# Designing a Minibinder for Acyl Carrier Protein

The target is acyl carrier protein from Pseudomonadota.

Target sequence: MTKQELFERIVAILHQHFEIDPARITPEASLRDDLDIDSIDAVDLIVQLKPLLGSSLQPDAFKSVRTVQDIVDATYGLARSAA

Starting binder sequence: PPNEPRPGETPEEFVERRRRTVLRRIERAIVMVGLIEGLRAEVEEMMEDGETSERDLQAAIELLAWAIEVGPNYLIELGREIRSYEELAARVLQ

A model of the two together, with the target as the first chain:
Amino acid sequence: MTKQELFERIVAILHQHFEIDPARITPEASLRDDLDIDSIDAVDLIVQLKPLLGSSLQPDAFKSVRTVQDIVDATYGLARSAA
Amino acid sequence: PPNEPRPGETPEEFVERRRRTVLRRIERAIVMVGLIEGLRAEVEEMMEDGETSERDLQAAIELLAWAIEVGPNYLIELGREIRSYEELAARVLQ
């Protein structure tokens, strides 16, 4: 899975599960400030990533993410290290 | 600032806006409780399964612990917001 494909999957989660308008979901968007995703929403988002990551899921990798791109990079790194 | 009236807003309109904000935050708290219970149930199933790898179980426990860490603070702050709203409403609507 490429980073672009992963970005699109993360956009789908943010749109469908968190009801965020896709137009607001850019790589630079701040999860907290731009998308109104709080700390409990961040945990919920990680839960939504479990089907993509399976046994590669490491919750600590997401504790410092701030932007949509941060999520993409963390997920991509975890997925590649498992391959 | 959500705790301050807007220009042209009556006290009653301000109270109603604050009420809607509090209700929305209560709805999110209900979602949070469901999330924590779902994570707890998943960990319990993994422990009973016996076939779950230690890695998968550890990841599930870490996610549950994270939710437990942030959830109570959210509820404490929500309780403060509810009381603040009640005090405002009593002053304005009496």

All structures and binding effects described here are predicted by computation, and none has been measured.

## Candidate 1

Problem: In the binder, Glu42 (helix 1) forms a salt bridge with target Lys50, while Glu62 (helix 2) rests against target Pro59, near Asp60. Is p.Glu42Arg with p.Glu62Met predicted to weaken or strengthen binding?

Solution: Weaken it, so the starting design remains the parent sequence, the best so far. Met62 touches target Pro59 and Asp60, but Arg42 finds no stable partner. The lost salt bridge may contribute, though the substitutions are not separated here.

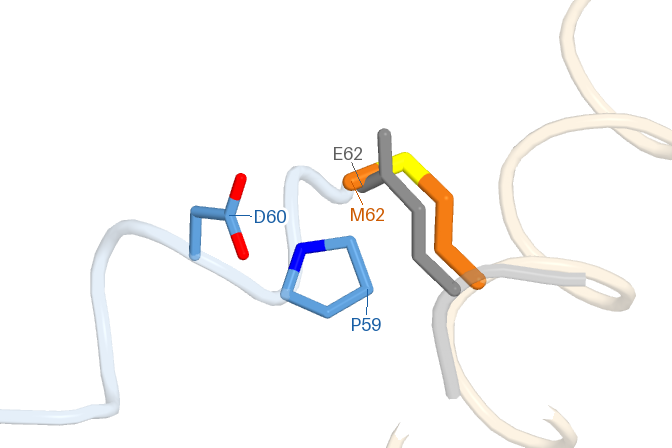
Close-up of p.Glu62Met with target Pro59 and Asp60, showing the old side chain in gray, the new in orange and target residues in blue. The close-ups each come from a single predicted structure, whose polar contacts are dashed; the text follows the consensus of the predictions, so the two can differ.

## Candidate 2

Problem: On binder helix 2, Arg55 grazes target Ser55, and Leu93 has no consistent target contact. Is predicted binding impaired by p.Arg55Glu with p.Leu93Asn?

Solution: No, it is roughly preserved, and the parent sequence stays. Neither new residue holds onto the target, and binder Trp66 loses contact with target Pro59. Both substituted positions seem peripheral.

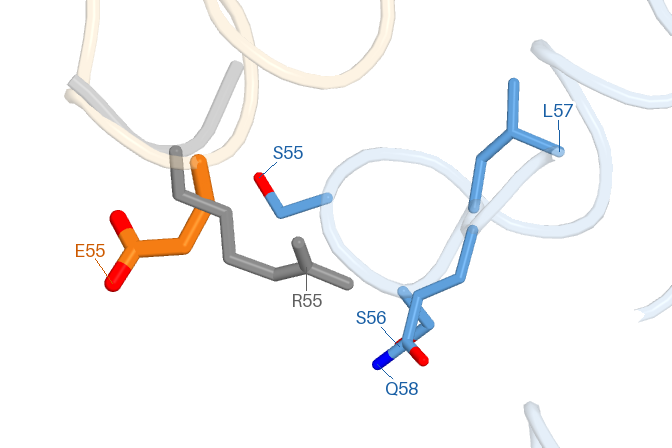
The p.Arg55Glu substitution beside target Ser55 through Gln58.

## Candidate 3

Problem: Tyr74, on binder helix 2, only brushes target Asp38. Is the p.Tyr74Lys variant predicted to bind more strongly?

Solution: Yes, it appears to, and it becomes the parent sequence. Lys74 lies against target Asp38 and Ile40 and forms salt bridges with Asp38 and Asp41. Binder Arg28 also gains contacts with target Phe18 and Asp44. A flexible, positive side chain probably suits this acidic patch better than a neutral ring.

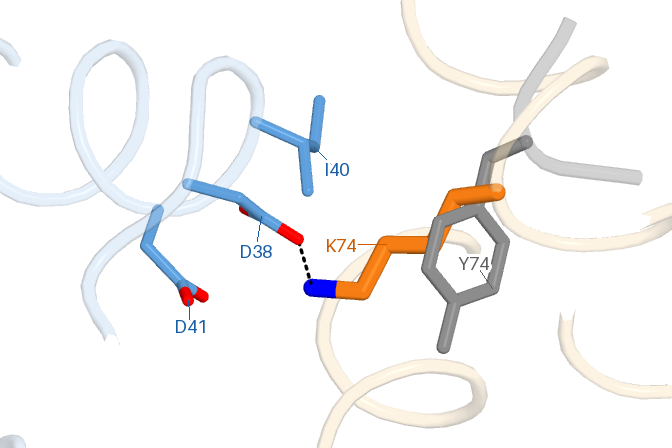
The p.Tyr74Lys substitution with target Asp38, Ile40 and Asp41.

## Candidate 4

Problem: Leu63, on binder helix 2, nestles against target Ile46 and Pro59. Does p.Leu63Tyr strengthen or weaken the modelled complex?

Solution: It weakens it greatly and is dropped. The binder can no longer be placed reliably, so the new contacts are unknown. Tyrosine may be too bulky or too polar for this nonpolar spot.

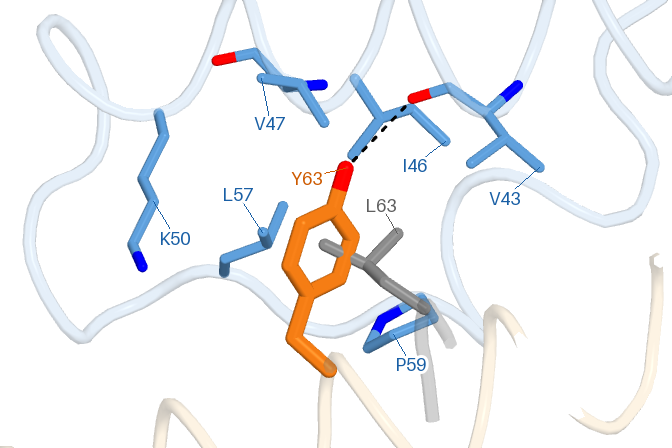
The p.Leu63Tyr substitution among target Val43, Ile46, Val47 and Pro59.

## Candidate 5

Problem: Trp66, on binder helix 2, spans target Val43, Ile46, Pro59, Phe62 and Lys63. Does p.Trp66Phe weaken or strengthen predicted binding?

Solution: It weakens it sharply, so tryptophan stays. Phe66 misses target Phe62 while keeping the other partners, and binder Leu35 loses target Val43 and Val47. The smaller ring probably underfills the site and changes how neighbouring residues sit.

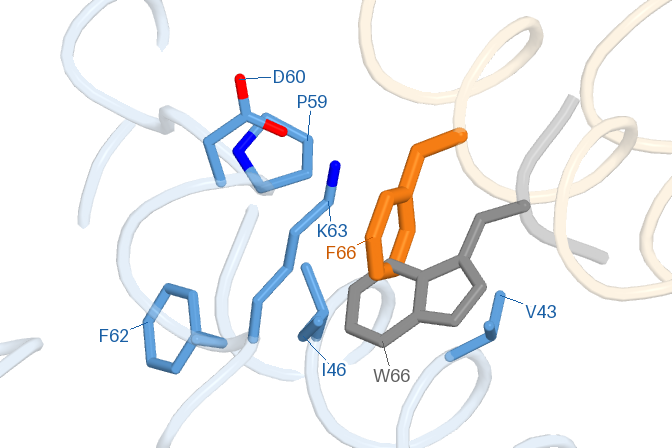
The p.Trp66Phe substitution with target Val43, Ile46, Pro59, Phe62 and Lys63.

## Candidate 6

Problem: Binder Glu62 touches target Pro59 and lies near the similarly charged Asp60. Is computed binding impaired by p.Glu62Phe?

Solution: Yes, it is impaired, and the parent sequence is kept. Phe62 on the binder contacts target Pro59, Asp60 and Lys63. However, binder Trp66 loses target Pro59, and binder Lys74 loses its salt bridge to target Asp41. These losses may outweigh any relief of charge repulsion.

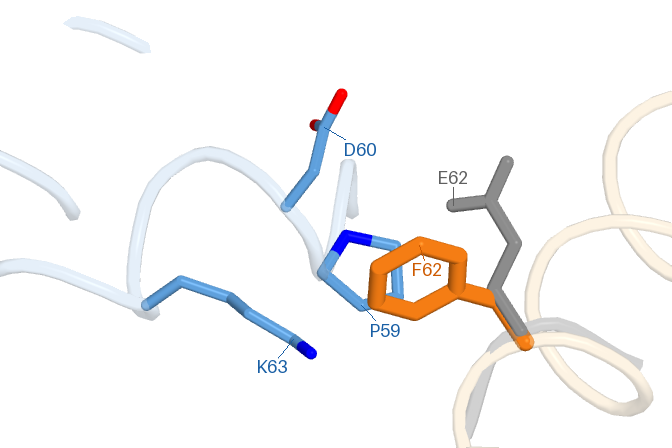
The p.Glu62Phe substitution with target Pro59, Asp60 and Lys63.

## Candidate 7

Problem: Binder Trp66 covers the hydrophobic patch around target Ile46 and Phe62, while its helix neighbour Ala67 skims target Ile40 and Val43. Is the variant with p.Trp66Met and p.Ala67Val predicted to bind more strongly?

Solution: No, it appears to bind more weakly, and neither substitution is kept. Met66 and Val67 reach only target Val43. Losing the broad indole ring is a likely cause, consistent with candidate 5, although valine's own effect is unknown.

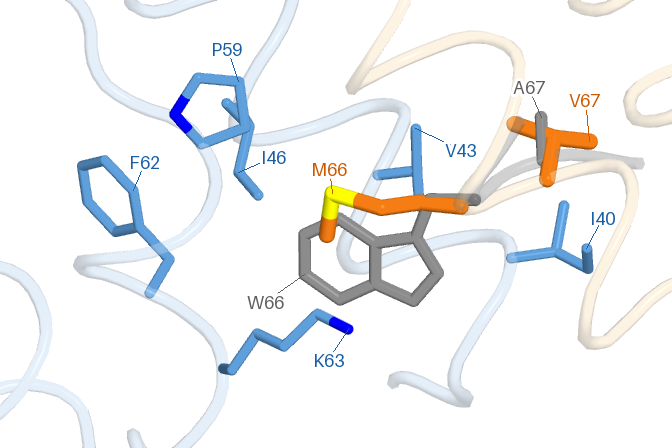
The p.Trp66Met and p.Ala67Val substitutions with target Ile40, Val43, Ile46 and Phe62.

## Candidate 8

Problem: Met32, on binder helix 1, leans on target Ile40, and binder Leu63 meets target Ile46 and Pro59. Does p.Met32Arg with p.Leu63Val strengthen or weaken the predicted complex?

Solution: The pair weakens it severely and is discarded. No dependable binding arrangement emerges. A charge facing nonpolar surface, a gap left by the shorter valine, or both could be responsible.

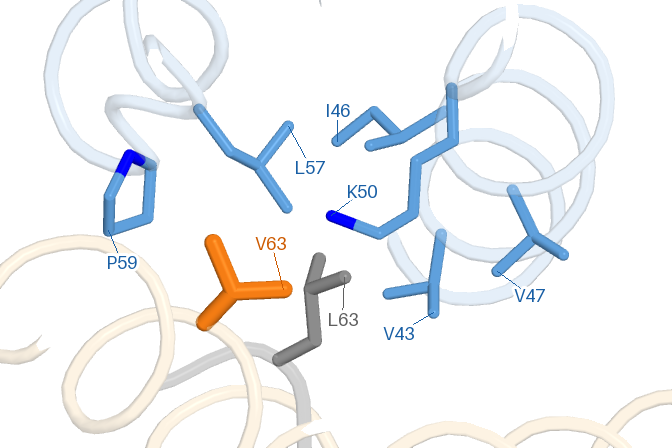
The p.Leu63Val substitution among target Val43, Ile46, Val47 and Pro59.

## Candidate 9

Problem: Binder Glu62 sits against target Pro59, close to Asp60. Is p.Glu62Val expected to weaken or strengthen binding?

Solution: Weaken it, so glutamate stays. Val62 still touches target Pro59, but binder Trp66 and Lys74 lose the same contacts as in candidate 6. With large and small hydrophobic replacements both faring worse, this position may prefer a polar residue.

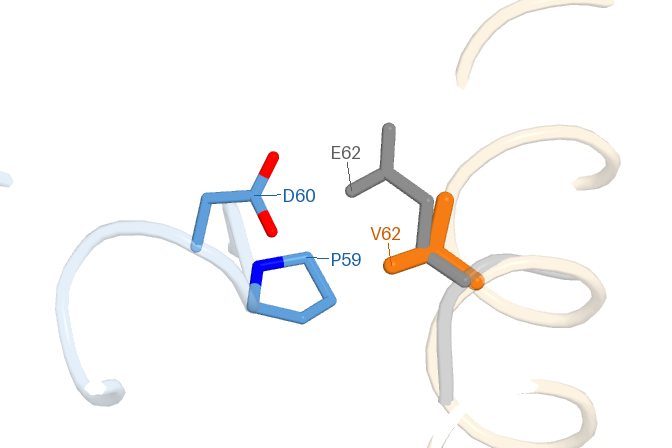
The p.Glu62Val substitution with target Pro59 and Asp60.

## Candidate 10

Problem: On binder helix 1, Val31 lightly touches target Asp44, and Glu42 pairs with target Lys50. Is predicted binding impaired by p.Val31Ile with p.Glu42Ile?

Solution: Yes, it is heavily impaired, and the parent sequence stands. The binder's placement is too uncertain to assign contacts. Ile42 cannot form a salt bridge, and Ile31 may crowd the interface, but their effects cannot be separated.

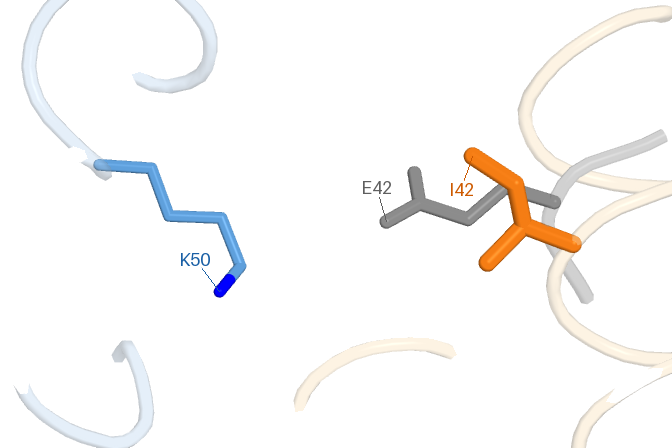
The p.Glu42Ile substitution with target Lys50.

## Candidate 11

Problem: Binder Glu42 offers a negative charge to target Lys50. Is the variant with p.Glu42Arg alone predicted to bind more strongly?

Solution: No, it appears to bind more weakly and is set aside. Arg42 makes no lasting target contact, and the losses at binder Trp66 and Lys74 recur. Replacing an attractive pair with like charges is the likely cost.

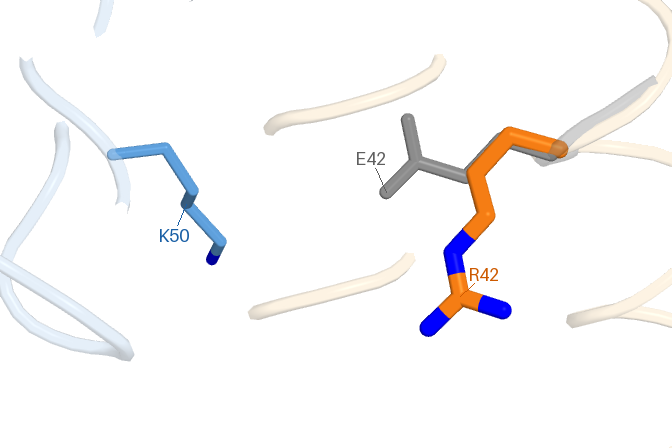
The p.Glu42Arg substitution with target Lys50.

## Candidate 12

Problem: On binder helix 1, Arg28 lies against target Phe18 and forms salt bridges with Asp41 and Asp44. Binder Leu39 just reaches target Val43 and Val47. Does p.Arg28Pro with p.Leu39Phe strengthen or weaken the modelled complex?

Solution: The pair weakens it greatly and is not kept. The prediction gives no trustworthy docked structure. Proline removes the charge and probably disrupts the helix, while the larger Phe39 could add a clash.

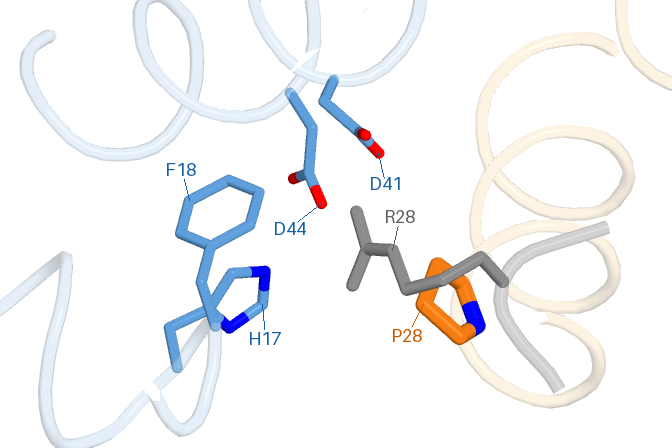
The p.Arg28Pro substitution, with the variant overlaid on the parent's pose, beside target His17, Phe18, Asp41 and Asp44.

## Candidate 13

Problem: In the current parent sequence, binder Arg55 hydrogen-bonds to the backbone of target Ser55. Is computed binding impaired by p.Arg55Gln?

Solution: No, it is about the same, and the parent sequence is unchanged. Gln55 has no persistent target partner. Together with candidate 2, this suggests that the contact from position 55 to this loop adds little.

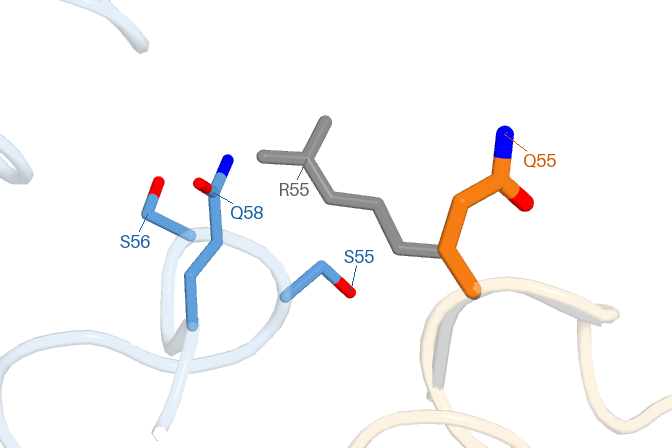
The p.Arg55Gln substitution with target Ser55, Ser56 and Gln58.

## Candidate 14

Problem: Leu35, on binder helix 1, contacts target Ile40, Val43, Asp44 and Val47. Binder Lys74 touches target Ile40 and pairs with Asp38 and Asp41. Is the variant with p.Leu35His and p.Lys74Arg predicted to bind more strongly?

Solution: Yes, it appears to, and both substitutions enter the parent sequence. His35 hydrogen-bonds to target Asp44 and still touches Val47. Arg74 keeps target Asp38 and Ile40 as partners and hydrogen-bonds to Ser39. The binder also shifts, and its Arg25 gains a salt bridge with target Asp38. Better polar pairing may explain the gain, but neither substitution can be credited alone.

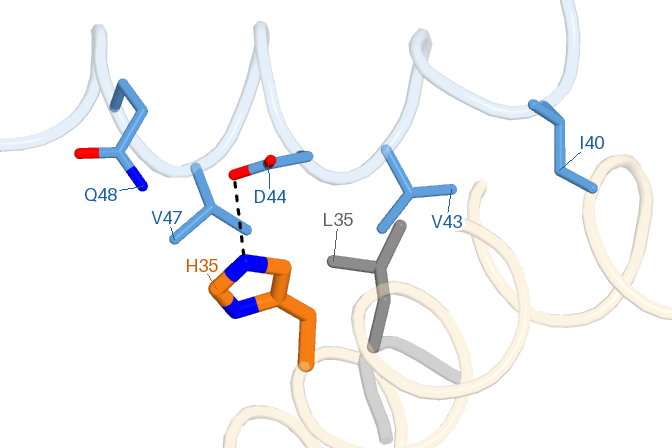
The p.Leu35His substitution with target Ile40, Val43, Asp44, Val47 and Gln48.

## Candidate 15

Problem: Binder Val31 now rests against target Asp44. Does p.Val31Arg strengthen or weaken the predicted complex?

Solution: It weakens it sharply, so valine stays. Arg31 touches target His17 and forms a salt bridge with Asp44, contacts that look favorable and do not explain the result. A long, positive side chain might interfere with nearby binder Arg28 and His35.

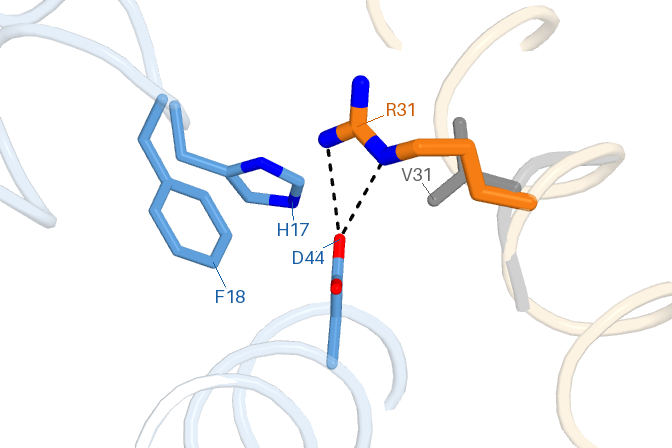
The p.Val31Arg substitution with target His17, Phe18 and Asp44.

## Candidate 16

Problem: Binder Met32 lies across target Ile40 and Val43. Does p.Met32Phe weaken or strengthen predicted binding?

Solution: It strengthens it and joins the parent sequence. Phe32 has the same partners, but a rigid ring may cover them more snugly than flexible methionine. Nearby, binder Arg28 gives up target Ile40 and hydrogen-bonds to the backbone of target Phe18.

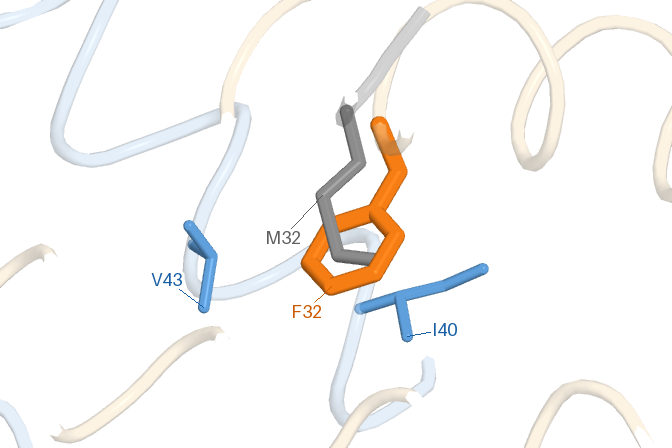
The p.Met32Phe substitution with target Ile40 and Val43.

## What this target wants from a binder

Candidate 16 is the best overall, with far better predicted binding than the start. It carries p.Met32Phe, p.Leu35His and p.Tyr74Arg.

Final binder sequence: PPNEPRPGETPEEFVERRRRTVLRRIERAIVFVGHIEGLRAEVEEMMEDGETSERDLQAAIELLAWAIEVGPNRLIELGREIRSYEELAARVLQ

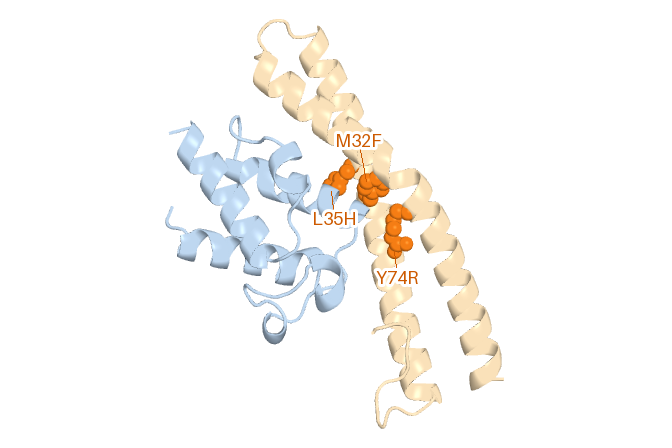
The whole final complex, with the target pale blue, the binder pale orange and side chains that differ from the start as orange spheres.

The predictions favor a hydrophobic centre, with binder Phe32 over target Ile40 and Val43, binder Leu63 against target Ile46 and Pro59, and binder Trp66 broad enough to reach target Phe62.

Around it, they favor complementary polar groups. Positive binder residues at 28 and 74 face target Asp41 and Asp38, and binder Glu42 pairs with target Lys50. Binder His35, tested only alongside Arg74, hydrogen-bonds to target Asp44. Binder position 55 tolerates other polar residues.

The predictions argue against shrinking binder Trp66, placing tyrosine at 63, putting arginine at 31 or 42, or making 62 hydrophobic. Proline at 28, arginine at 32 and valine at 63 also look risky, though that evidence comes only from paired substitutions.